Designing a minibinder for a Tissierellia gamma-glutamyl AIG2-like cyclotransferase

Target sequence, possibly one domain of the protein: MLYFAYASNLSKEYMLSRCPEAIPIKKVILKGYRLVFNQLADIIQEENESVLGALYVISKQELIKLDRLEGYPDLYDRIIVEVEDEKGNKYDAVAYSMVEKKIEAPPSQYYDILVKGYEDWGLPLDALEKAKNYKK

Starting binder, 87 residues: QNYAGLSPEEKKKAKEAERQYEEIKKELRKLLKALKEKKISLEEAKRQLRELRIKLGMVPPMGKGEEEAYELMREIFKELKKIEAEQ

Predicted structure:
Amino acid sequence: MLYFAYASNLSKEYMLSRCPEAIPIKKVILKGYRLVFNQLADIIQEENESVLGALYVISKQELIKLDRLEGYPDLYDRIIVEVEDEKGNKYDAVAYSMVEKKIEAPPSQYYDILVKGYEDWGLPLDALEKAKNYKK
Amino acid sequence: QNYAGLSPEEKKKAKEAERQYEEIKKELRKLLKALKEKKISLEEAKRQLRELRIKLGMVPPMGKGEEEAYELMREIFKELKKIEAEQ
């Protein structure tokens, strides 16, 4: 199955440490959502916004492990999203979003983890700054 | 594709992560005990759990202990729900 990562699991090092059999595929974009911080990264629905991230192929066992690591269903909810690649091909993928919706600045150490993840996939860092500066 | 061939640097990071997981697990066990003994309010327990989750999210997932730390967090959520149901 396909998993859309937009947070610490964008780091290939982090993702493969958690899910050693996961297969990194390609960078993708999630339209109709905005990246935000509730100290840790989250996504909320927002017209005309997008979230940058990556696709992995994962097994059912790896989905169960991710559910545990995300505190599903109490901390993060599991959703199906439609993402697209640079050529406009569309894919359905599992993603996680926080149950509790707040806007709070990330710790600098956590933000640096996301910077590494963005660099791993060649994603523009100004999208992270935009999310960090988002209010309300 | 597992961890065949960890570099010396990767092994050093794994050992540091293991140390950090042990510290976080110690705090999680202390929190769980306080909840079970009713020595902490629900609001303070939720606040501490949120702080420990944030700390856990900053530890590199190399080395052992990440899954155990998340299992302790799940036990704390179960205890919180049990106490809320008793009210």

The site on the cyclotransferase combines helical residues, including Y14, R18, L69 and Y110, with loops carrying N38, Q39, L75 and the acidic D74, E100 and E104. The binder meets it mainly through helix 2, helix 3 and the loop between them.

All structures and outcomes here come from computed predictions, not from measurements. Each design is built from and compared with the best so far, called the reference, and every change is in the binder.

Q: Does the binder bind the target better with E51L+L56A+F77H?

A: Yes, it is predicted to bind better, and this becomes the reference. On helix 2, L51 rests against target Q39, where glutamate had no stable contact, and A56 grazes target R18. On helix 3, H77 keeps phenylalanine's contact with target D74 but loses L75. The binder repositions, forming salt bridges from its E43 and R47 to target K102 and E104. No single change can take the credit.

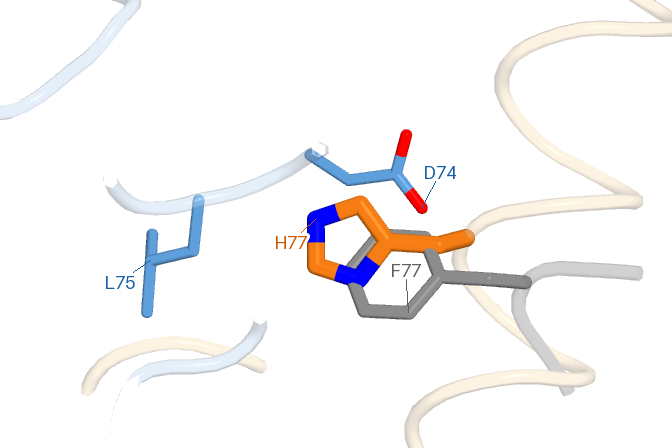
F77H beside target D74 and L75, with the old side chain gray, the new one orange and target residues blue. Only one of the repeated predictions is pictured each time, with dashes for its possible hydrogen bonds; the text follows the consensus of the predictions, so the two can differ.

Q: Is the G5E+M58E+E66D variant a weaker or stronger partner for the target?

A: Much weaker, the prediction suggests, with no reliable bound arrangement. Binder M58, on helix 2, lay against target Q109, Y110 and I113, a largely nonpolar patch that probably resists a charge. Shortening E66 on helix 3 may also strain its salt bridge to target R68. The binder's loop residue G5 had no lasting contact.

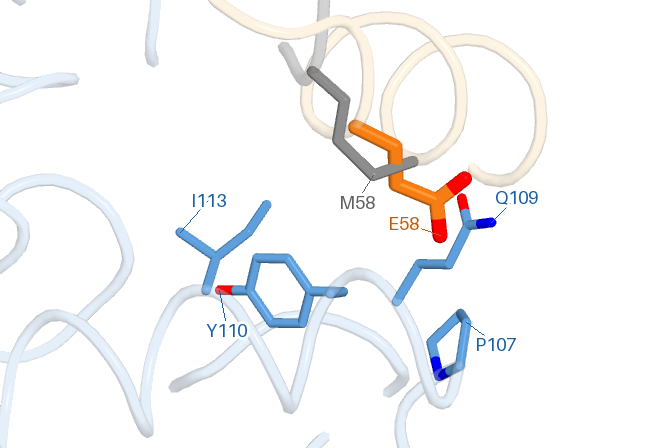
M58E with target Q109, Y110 and I113.

Q: With M58A+E66Y+H77E, does the binder become less sticky toward the target?

A: Yes, less sticky as modelled. In an altered pose, A58 touches target Y110 and makes a backbone hydrogen bond to Q109, but no longer reaches I113. Y66 gives up the salt bridge to target R68, and E77 leaves target D74, perhaps repelled by its like charge.

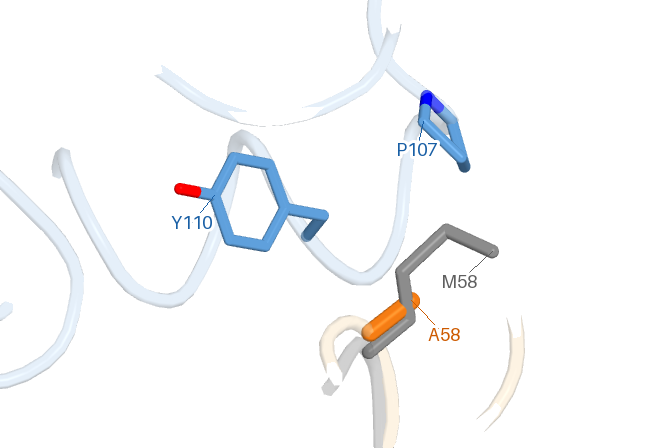
M58A near target P107 and Y110, with the old binder laid onto the new pose.

Q: Does K46N+R53M+P61N improve binding to the target?

A: No, predicted binding is far worse, and the binder's placement is uncertain. On helix 2, K46 paired with target E100, while R53 hydrogen-bonded to the backbone of target L69 and leaned on L75. In the connecting loop, P61 sat against target S17 and R18. Losing either charge, or proline's rigidity, could contribute.

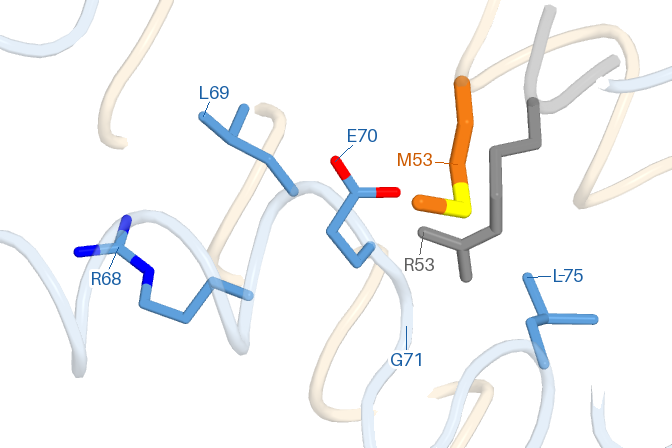
R53M with target L69, G71 and L75.

Q: Does the binder bind the target better with R47L+R50K?

A: No, it is expected to bind far worse, and no convincing complex emerges. Both helix 2 arginines formed salt bridges with target E104. R50 also hydrogen-bonded to target N38 and Q39 and touched L40 and L75. Lysine keeps the charge but lacks the flat, branched tip that probably sustains this network.

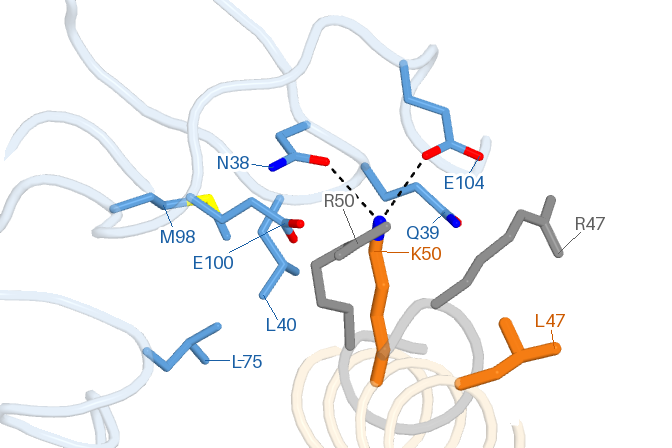
R50K and R47L with target N38, Q39, E100 and E104.

Q: Is the R47L+H77N variant a weaker or stronger partner?

A: Much weaker, it appears from the prediction. N77 gains a hydrogen bond to target D74, but L47 cannot pair with target E104. Binder R50 also lets go of target Q39, and binder E43 of target K102. The damage along helix 2 seems to outweigh the new bond.

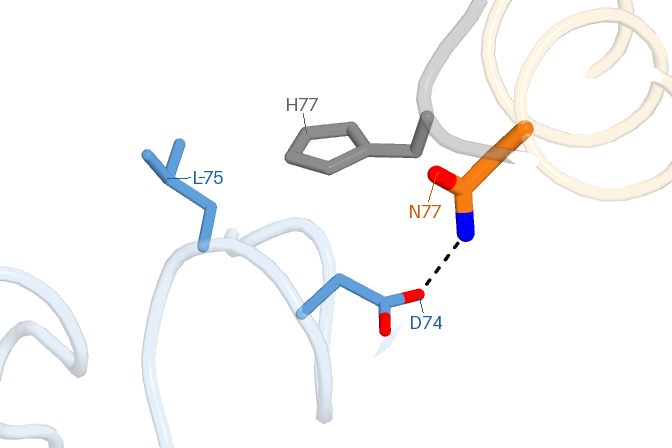
H77N beside target D74 and L75.

Q: With V59W+P61N, does the binder become less sticky?

A: Yes, it is computed to be less sticky. In the binder's loop, V59 made a backbone hydrogen bond to target R18, and P61 nestled against target S17 and R18. Neither replacement holds a contact, suggesting that the original loop shape suits this target helix.

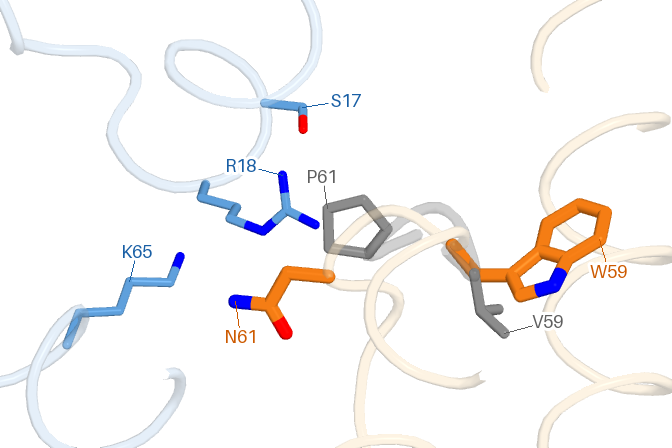
P61N and V59W with target S17, R18 and K65.

Q: Does L51K+E67K improve binding to the target?

A: No, it makes modelled binding far worse, leaving no trustworthy pose. K51 puts a charge where leucine lay against target Q39. On helix 3, E67 only brushed target R68, but a lysine there may be repelled by that arginine.

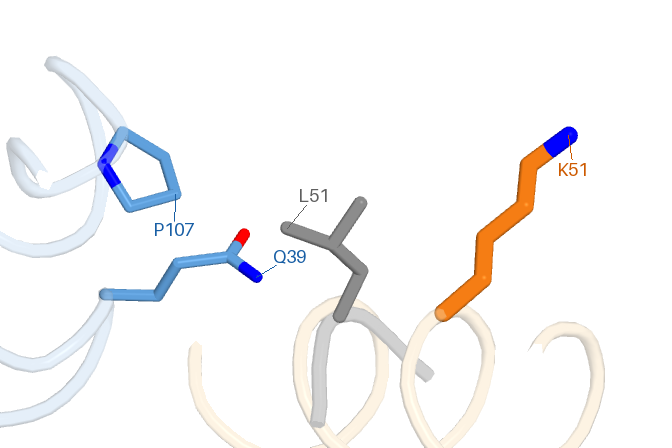
L51K near target Q39 and P107.

Q: Does the binder bind the target better with R50K+Y70F?

A: No, far worse by prediction. On helix 3, F70 meets target L69 as tyrosine did. K50 pairs with target E100 but loses arginine's links to N38, Q39, L40, L75 and E104, and the binder moves. Position 50 is the likelier cause, although it is not changed alone.

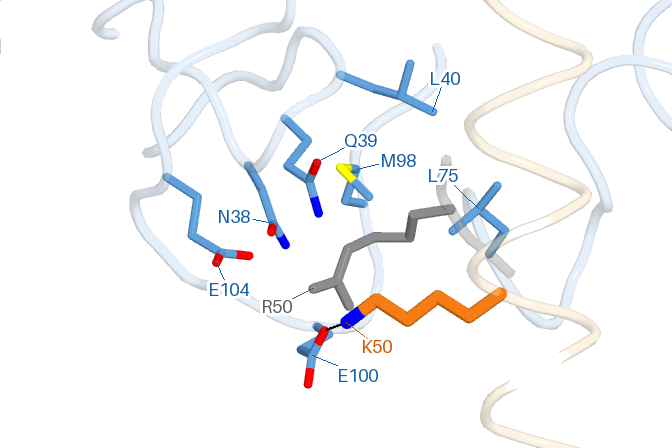
R50K with target N38, Q39, L40, E100 and E104.

Q: Is the M58Q+P60E+P61W variant a weaker or stronger partner?

A: Much weaker, as computed, and it cannot be placed reliably. Glutamine is more polar than the methionine that covered target Y110 and I113. P60 had no consistent contact, but removing both prolines may loosen the loop that held P61 against target S17 and R18.

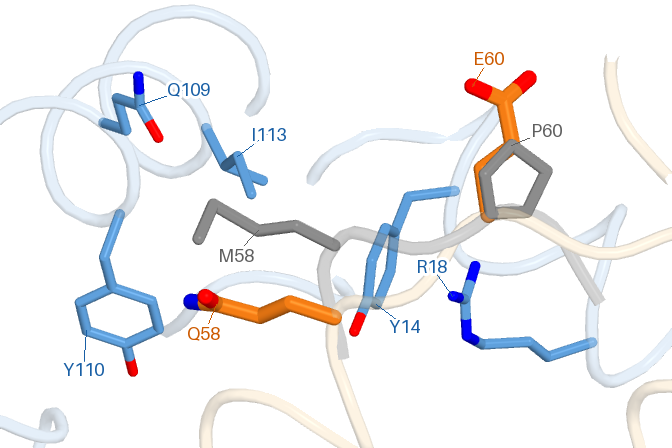
M58Q and P60E near target Y14, R18 and Y110, with the variant laid onto the earlier design's pose.

Q: With R47K+R53N+H77L, does the binder become less sticky?

A: Yes, less sticky in the prediction. L77 reaches target D74 and L75, but K47 loses target E104 despite keeping its charge. The short N53 only skims target L40 and L75, without arginine's bond to the L69 backbone. The binder settles differently, and its R50 parts from target Q39.

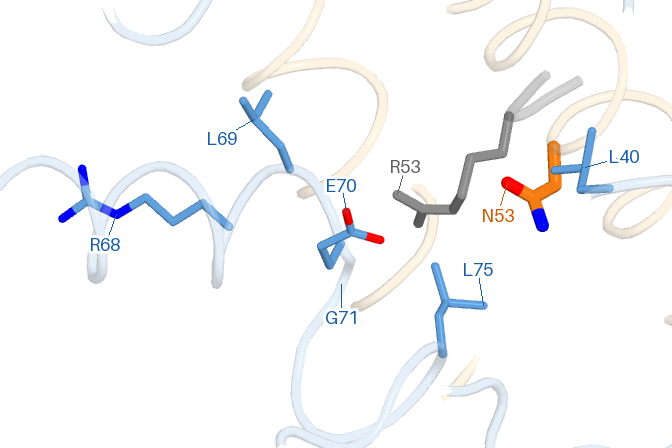
R53N with target L40, L69 and L75.

Q: Does I54Y+E66N improve binding to the target?

A: No, expected binding is worse. On helix 2, I54 fitted among target Q39, L40, P107 and Y110. Tyrosine reaches target I113 but loses Q39 and P107, perhaps because its ring is too bulky. Neutral N66 cannot keep the salt bridge to target R68.

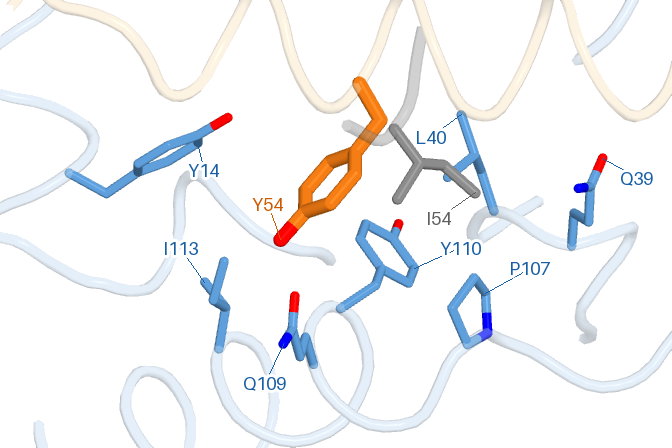
I54Y among target Q39, L40, P107, Y110 and I113.

Q: Does the binder bind the target better with L51Y+I54V?

A: No, it is predicted to bind worse. Y51 loses leucine's contact with target Q39, while the smaller V54 retains target L40 and P107 but not Q39 or Y110. The binder shifts, and its salt bridges from E43 and R47 break. Isoleucine may thus be the best-fitting size tried at 54.

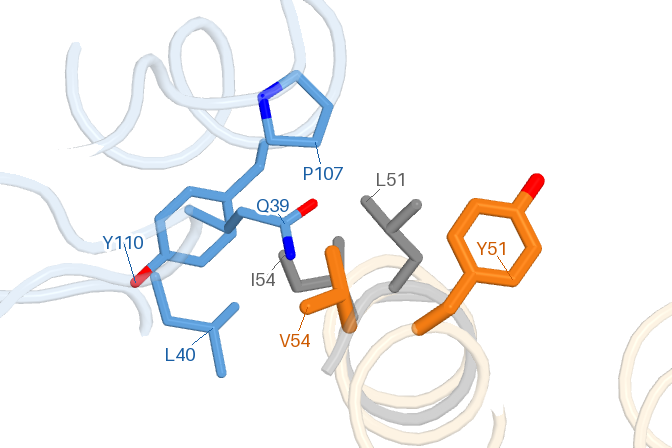
I54V and L51Y with target Q39, L40, P107 and Y110.

Q: Is the E43D+R53L+Y70Q variant a weaker or stronger partner?

A: Much weaker, as modelled. On helix 2, the shorter D43 misses target K102, and L53 keeps target L75 but cannot bond to the L69 backbone. Q70 touches target R68 and L69. In the new pose, binder R47 also loses target E104, so the cost may be spread along helix 2.

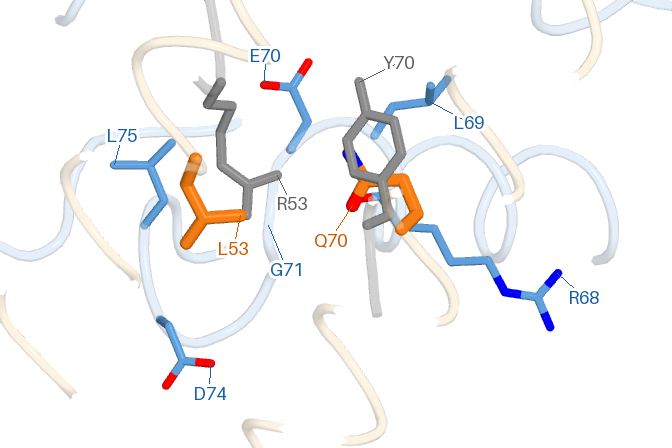
R53L and Y70Q with target R68, L69 and L75.

Q: With A56Y+P60V+E66D, does the binder become less sticky?

A: Yes, it is expected to be less sticky. V60 gains contact with target Y14 and S17, but Y56 finds no partner where alanine grazed target R18. D66 loses the salt bridge to target R68, which suggests that reach matters there as well as charge.

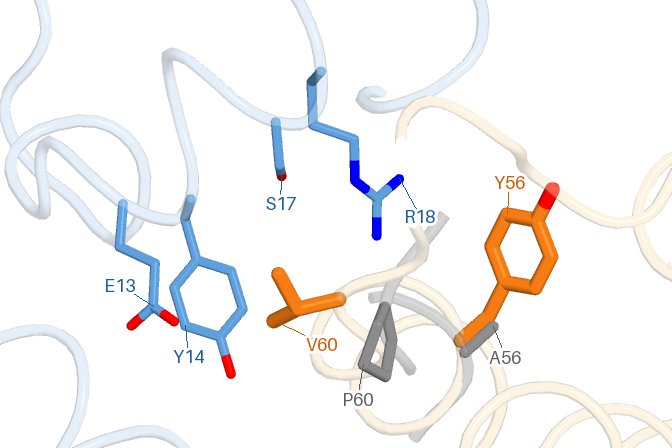
P60V and A56Y with target Y14, S17 and R18.

Q: Does K13E+R53Y improve binding to the target?

A: Yes, predicted binding improves greatly, and this becomes the reference. Y53 gives up the hydrogen bond to the backbone of target L69 and lies against G71 and L75, where a flat ring plausibly suits the surface left open by glycine. Binder Y70 gains target R68, and binder H77 gains target L75. Position 13, on binder helix 1, has no stable contact before or after, so R53Y is the likelier cause, though it is not isolated.

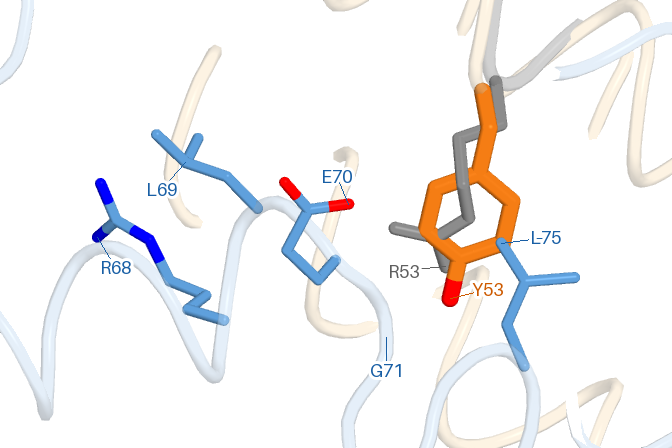
R53Y with target L69, G71 and L75.

The best design overall carries K13E+E51L+R53Y+L56A+F77H. Its interface is confidently modelled, and it is predicted to bind far better than the start.

Final sequence: QNYAGLSPEEKKEAKEAERQYEEIKKELRKLLKALKEKKISLEEAKRQLRLLYIKAGMVPPMGKGEEEAYELMREIHKELKKIEAEQ

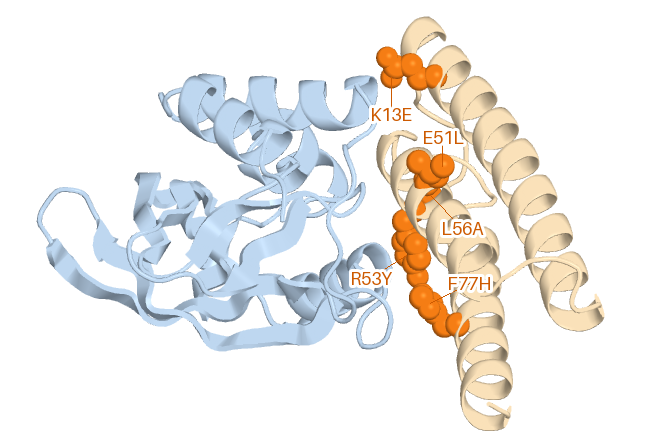
The whole final complex, with the target pale blue, the binder pale orange and side chains that differ from the start as orange spheres.

Since changes always come in groups, what this target wants at each position is an inference. The predictions favor an interface carried by binder helix 2, with R50 bonding to target N38, Q39 and nearby glutamates, supported by long charged side chains at binder 43, 46 and 47. They then favor leucine at 51 against target Q39, tyrosine at 53 over target G71 and L75, and isoleucine at 54 and methionine at 58 around target Y110.

Beyond that helix, they favor binder V59 and P61 beside target R18, a glutamate at 66 to reach target R68, and binder Y70 and H77 against target L69 and D74 respectively. They disfavor lysine in place of binder R47 or R50, a charge at 51, resizing 54, small or polar side chains at 58, and replacing P61.